An exposed β-sheet poses a chemical problem: a binder must cover its nonpolar side chains while accommodating the charged ones around them. The target here was a CopG-family ribbon-helix-helix protein from the DPANN group, and the starting design was a 71-residue minibinder. All structures and binding effects below are computed predictions, not experimental findings.

Target sequence: MFIGMSEIISISLGDDVLASLGKLQADLGFSGRSETIRAALRLLAAEQKSRSRLKGVCDAVLLVIHKEDRSEEVSEIRHKYSSIIKTQIHNHLESHKCLEIFVLRGDAQKVTKMTEELQASRSVELAKLVVS

Starting binder sequence: GRRRRVIRFRLTSRSKDDAERVLAQALLIVRVVIEVFRILLGDDLTIRIRIRVEVTDDEVTVTVEIEIEDN

Predicted complex (target, then binder):
């Protein structure tokens, strides 16, 4: 019989992420940081599963927020997926941040993979995909 | 203080036959922008949206301004 065990791990978080975690914990009523993080991971996993069910050619909008000085790193990902990008809209936000809006049409696996690469990039504060 | 953000964009097509597609694309972008800022800033937001659609013999232009202010 296999019995699963929990582990203790250490994670380094910047001040802005720690503040956001504290606000989420308070607003949503979690009793601790571990419970807040676990809920966030469950939500992320559910979102990933939802995206993995996309098939065929899809139309989507991908919104990305990144710091202005990280534009080159985001551009590398944009170039990798240029075949599915129909339109790119760029806006400056306050505090030296950029808002990118990608209108996408193409193979659902490429749309999903582009989204996942941006979400995993340290240069990206937020990447949100909405499929039409 | 409160922070005010303005997102502006314009979509243009050289075919007036694309008017419905260009407008639908603009509205989808508006929806995505609003959804993200509700995630980032919470639900206590004032949001103002201005959409202008111009159709001529030669082109369609949709101009959008989204103003977001947290309270």
């Amino acid at each position: 019989m296999f019995i699963g065990m929990s582990e203790i791990i250490s994670i380094s978080l910047g001040d802005d992420v720690l503040a956001s975690l504290g606000k989420l914990q308070a607003d949503l009523g979690f009793s601790g940081r571990s419970e807040t993080i676990r809920a966030a991971l469950r939500l992320l996993a559910a979102e990933q599963k939802s995206r993995s069910r996309l098939k065929g050619v899809c139309d989507a909008v991908l919104l990305v927020i990144h710091k202005e000085d990280r534009s080159e790193e985001v551009s590398e990902i944009r170039h990798k997926y240029s075949s599915i990008i129909k339109t790119q809209i760029h806006n400056h936000l306050e505090s030296h941040k950029c808002l990118e809006i990608f209108v996408l049409r193409g193979d659902a696996q490429k749309v999903t993979k582009m989204t996942e690469e941006l979400q995993a990039s340290r240069s990206v504060e937020l990447a949100k995909l909405v499929v039409s | 203080g409160r922070r005010r953000r303005v997102i502006r964009f314009r979509l243009t097509s050289r075919s007036k036959d694309d008017a419905e597609r260009v407008l639908a694309q603009a509205l989808l972008i508006v929806r995505v922008v609003i959804e993200v800022f509700r995630i980032l800033l919470g639900d206590d937001l004032t949001i103002r949206i201005r959409i202008r659609v111009e159709v001529t013999d030669d082109e369609v232009t949709v101009t959008v301004e989204i103003e977001i202010e947290d309270n």

At the outset, the binder's first helix lay across target Val61, Leu63, Ile65, Ile101 and Val103, while its first strand met target Ile89 and Asn91. Each variant was made from, and compared with, the best design so far, called the parent sequence.

The V33I+E69T variant's predicted affinity stayed level with that of the parent sequence, which was kept. On the binder's helix, Val33 had touched target Leu63, whereas Ile33 touched Ile101, trading one nonpolar partner for another. Binder position 69, on the third strand, had no lasting target contact as either residue.

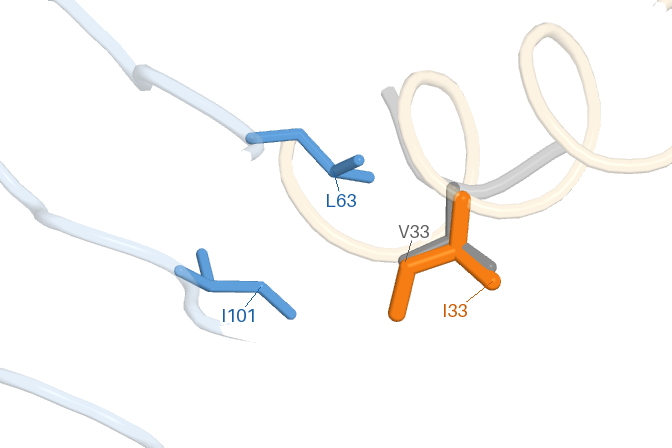
V33I near target Leu63 and Ile101, with the old side chain gray, the new one orange and target residues blue. The close-ups each come from a single predicted structure, whose polar contacts are dashed; the text counts only contacts that most of the models share.

The predicted effect of I29V+L40Y was much stronger binding, and this became the parent sequence. Both edits lay on the helix. Val29 kept target Val61 and Ile101 but gave up Val103. Leu40 had touched target Ile65 and Leu126; Tyr40 met Ile65 and Leu93 and hydrogen-bonded to Glu125. A ring with a polar tip plausibly suited this boundary between nonpolar and charged surface. However, the whole binder also shifted, bringing its Arg5 to the backbone of target Leu93 and its Leu11 to target Thr87 and Val103, so neither edit could take sole credit.

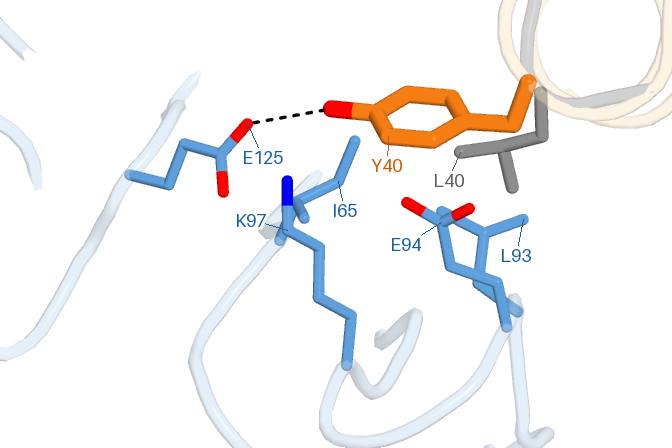
L40Y near target Ile65, Leu93 and Glu125, with the old binder laid onto the new pose.

Q25L made the binder plainly tighter in the model and was carried forward. On the helix, Gln25 had touched target Val103 and hydrogen-bonded to the backbone of Leu104. Leu25 lost that bond but lay against Val103 and Asp59, and binder Val32 regained contact with target Val61. Better nonpolar packing apparently outweighed the hydrogen bond.

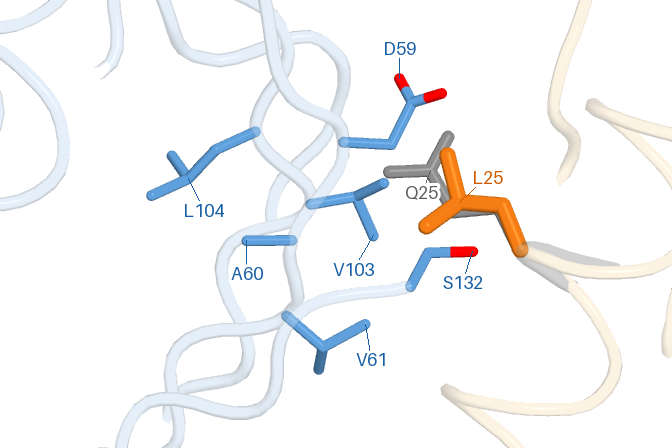
Q25L near target Asp59, Val103 and Leu104.

The R21Y+V32D+L41P variant's predicted affinity sank far below that of the parent sequence, and no reliable binding arrangement emerged. These helix edits removed Arg21's salt bridge to target Asp59, put a charge where Val32 had met target Val61 and Leu63, and replaced Leu41, which grazed target Leu93, with helix-disrupting proline. Any of these could have been costly.

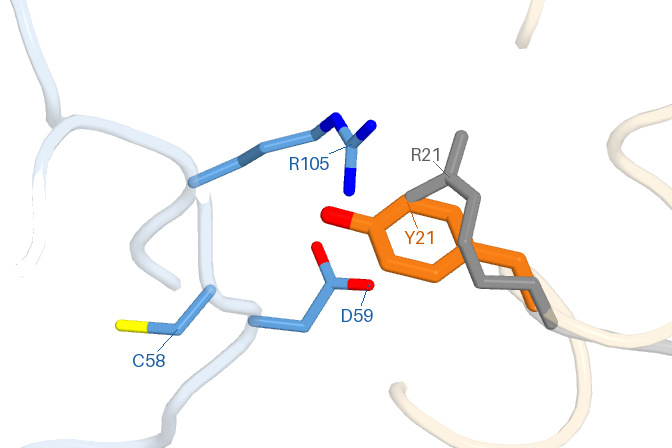
R21Y near target Asp59 and Arg105, with the variant laid onto the earlier design's pose.

The modelled effect of V29L+V32I was much weaker binding. Leu29 added target Val103 to its contact with Val61, and Ile32 kept Val61 and Leu63. Further along the helix, binder Arg21, Leu25 and Leu28 lost touch with target Arg105, Val103 and Ser132, respectively. The added bulk may have unseated the helix, though neither edit was tested alone.

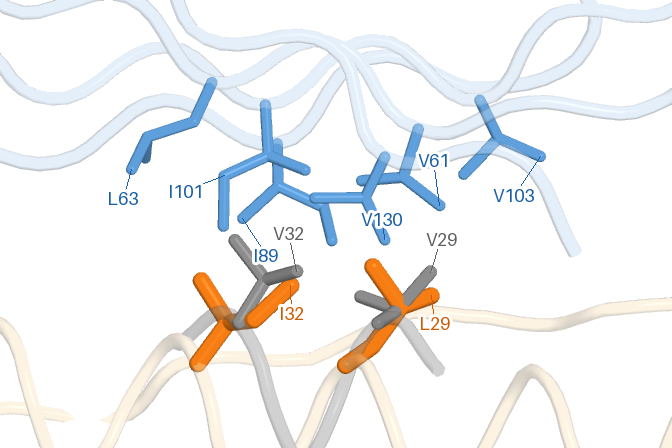
V32I and V29L near target Val61, Leu63 and Val103.

I7D+F9W was predicted to make the binder far looser, and the complex could not be modelled with confidence. On the first strand, Ile7 had rested against target Asn91 and Phe9 against target Ile89. Aspartate is charged and a poor strand former, while tryptophan needs more room, so either might have disturbed this edge.

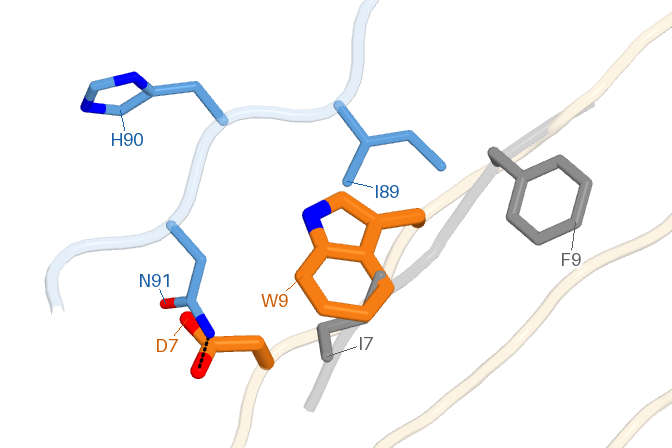
F9W and I7D near target Ile89, His90 and Asn91.

The I7Y+R21K variant's computed affinity fell far below that of the parent sequence, with no dependable placement on the target. Tyr7 put a large ring where isoleucine had met target Asn91. Lys21 kept the positive charge but lacked arginine's flat guanidinium group, which may have mattered beside target Asp59 and Arg105. The two effects could not be separated.

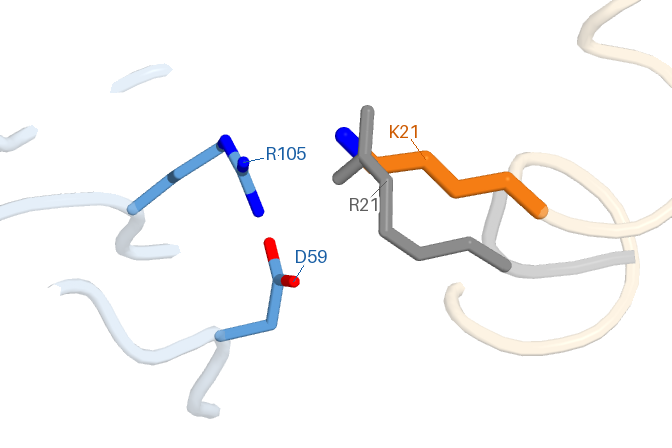
R21K near target Asp59 and Arg105.

The expected effect of L11V+V29N was much weaker binding, and the binder's position was again uncertain. Valine shortened the strand side chain that had reached target Thr87 and Val103, while Asn29 put an amide where valine had met target Val61. Burying a polar group without a partner is generally costly and may have contributed.

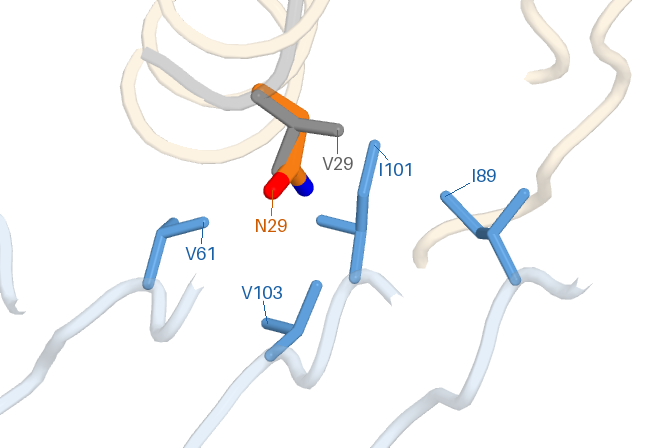
V29N near target Val61, Ile101 and Val103.

L25I left the binder neither tighter nor looser in the prediction and was not adopted. Ile25 kept target Asp59 but lost Val103, and binder Val32 lost target Val61. The position evidently tolerated either isomer.

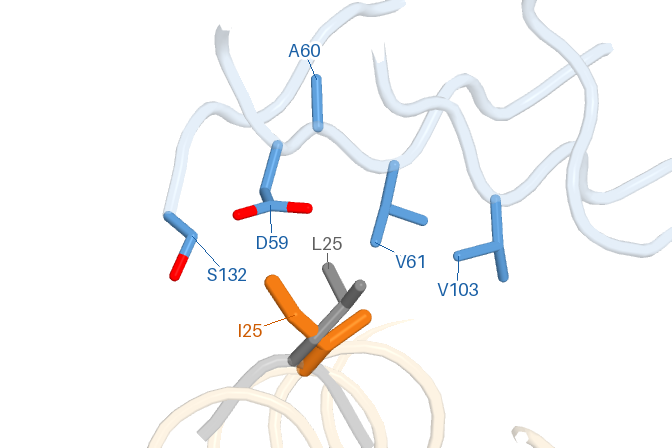
L25I near target Asp59, Val61 and Val103.

The R21W+L25V+V36F variant's predicted affinity dropped far below that of the parent sequence. Trp21 still touched target Asp59 and Arg105 but could form no salt bridge, and Val25 lost target Val103. In mid-helix, Phe36 added target Ile65 to the contacts valine had made, while binder Tyr40 lost both Ile65 and its hydrogen bond to target Glu125. The new ring may have displaced its neighbor, although the other edits could also explain the decline.

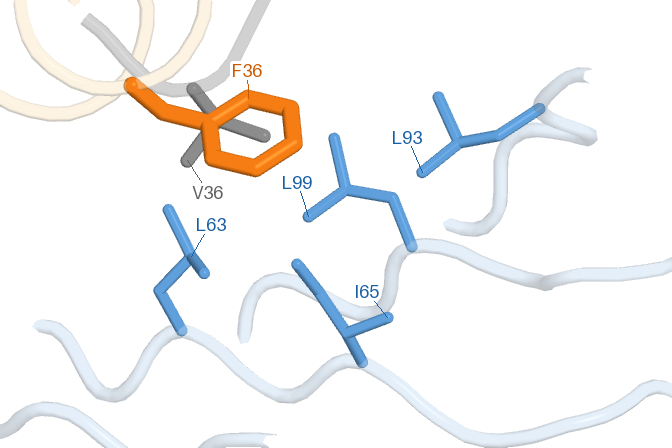
V36F near target Leu63, Ile65, Leu93 and Leu99.

The computed effect of I7V+A24L+L28F was much weaker binding. Val7 still met target Asn91, and helix position 24 stayed out of steady contact. Phe28 added target Val131 to leucine's partners Val61, Val130 and Ser132. Meanwhile binder Val29 and Val32 both lost target Val61, and binder Arg21 no longer rested against target Asp59. The ring perhaps propped the helix away from the sheet, but it was not tested alone.

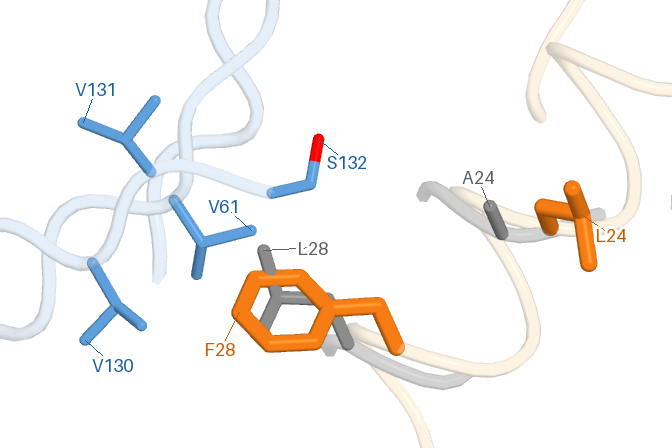
L28F and A24L near target Val61, Val130, Val131 and Ser132.

L11I+R21L was predicted to make the binder far looser, leaving no trustworthy model of the complex. Ile11 changed the shape of the side chain that had met target Thr87 and Val103, and Leu21 offered no charge to target Asp59. Either loss could have been responsible.

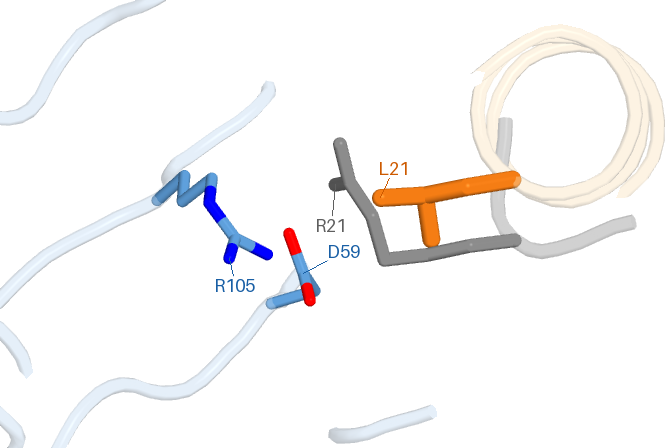
R21L near target Asp59 and Arg105.

The R21Q+L25I variant's modelled affinity sank far below that of the parent sequence. Gln21 made a hydrogen bond to target Asp59 in place of the salt bridge and lost Arg105, while Ile25 again lost target Val103. Because L25I alone had been neutral, R21Q was the likely cause. Arginine's pairing with Asp59 seemed worth its closeness to the like-charged Arg105.

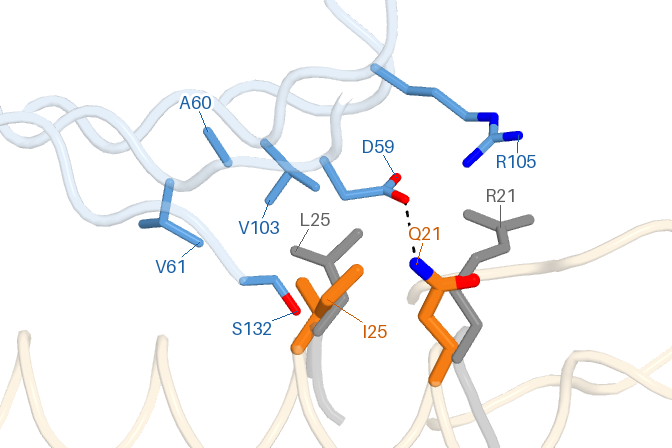
L25I and R21Q near target Asp59, Val103 and Arg105.

The predicted effect of A24N+L28I+V32L was plainly stronger binding, and this became the parent sequence. Asn24 just brushed target Ser132, and Ile28 kept leucine's partners. Leu32 reached beyond target Val61 and Leu63 to Lys128 and Val130. Its longer side chain may have covered the sheet better than valine or isoleucine, both branched close to the backbone, but the gain belonged to the three edits together.

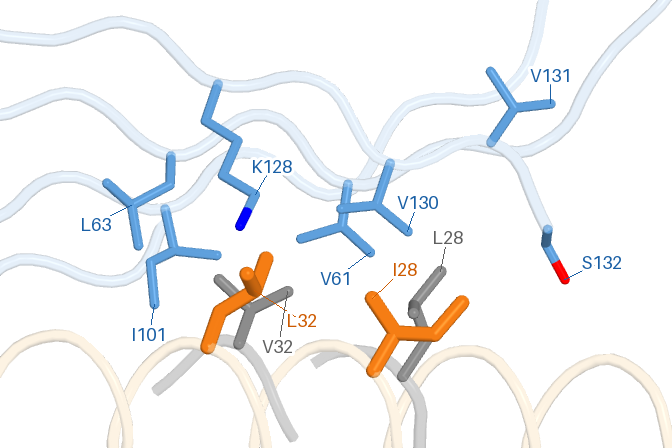
V32L and L28I near target Val61, Leu63, Lys128 and Val130.

E20P+V33I made the binder neither tighter nor looser in the model, so the parent sequence stood. Helix position 20 had no steady target contact before or after, and proline was perhaps tolerated because it lay near the helix's start. Ile33 turned valine's faint contact with target Ile101 into a firm one.

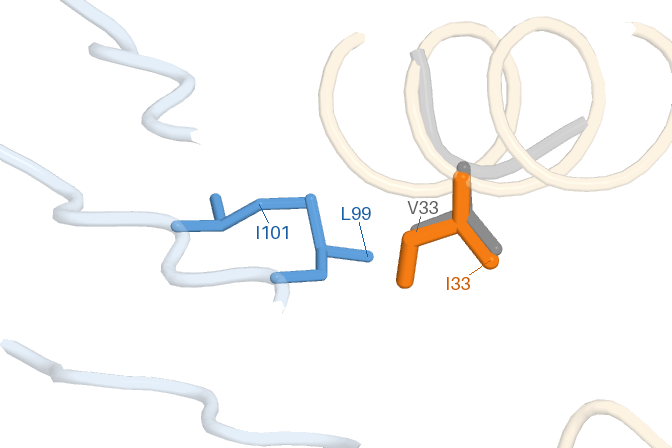
V33I near target Leu99 and Ile101.

The V33I variant's predicted affinity stayed level with that of the parent sequence, which was retained. Ile33 again settled against target Ile101, and binder Val36 picked up target Leu99. The contacts did not explain why this extra packing brought no gain.

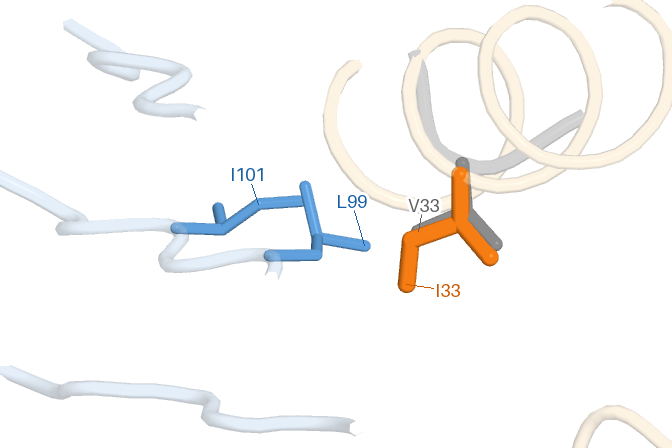
V33I shown with target Leu99 and Ile101.

The best design overall carried A24N+Q25L+L28I+I29V+V32L+L40Y. It had a confidently modelled interface and was predicted to bind far more tightly than the starting design.

Final binder sequence: GRRRRVIRFRLTSRSKDDAERVLNLALIVVRLVIEVFRIYLGDDLTIRIRIRVEVTDDEVTVTVEIEIEDN

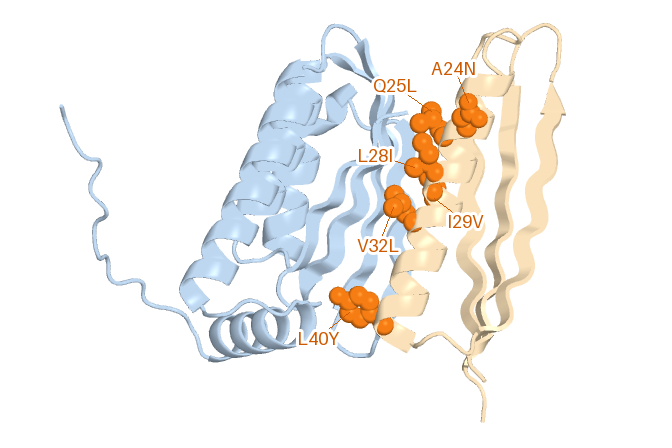
The whole final complex, with the target pale blue, the binder pale orange and side chains that differ from the start as orange spheres.

For this target, the predictions favored a helix with closely fitted aliphatic side chains over the sheet: binder Leu25, Ile28, Val29, Leu32 and Val36, covering target Val61, Leu63, Ile65, Ile101 and Val130. Position 25 accepted leucine or isoleucine, and position 33 valine or isoleucine. Polar partners lined the margins, with binder Arg21 paired to target Asp59, binder Glu35 to target Lys128, and binder Tyr40 to target Glu125. On the binder's strand, Arg5 bonded to the backbone of target Leu93, while nonpolar Ile7, Phe9 and Leu11 met target Asn91, Ile89 and Thr87.

The predictions argued against replacing binder Arg21, since every variant that did so fared far worse. They also disfavored variants with aromatic rings at binder positions 28 or 36, leucine at 29, polar groups at 29 or 32, or changes at 7, 9 and 11, although all of these came alongside other edits. Throughout, the fit of the whole helix appeared to matter more than the extra contacts of any one side chain.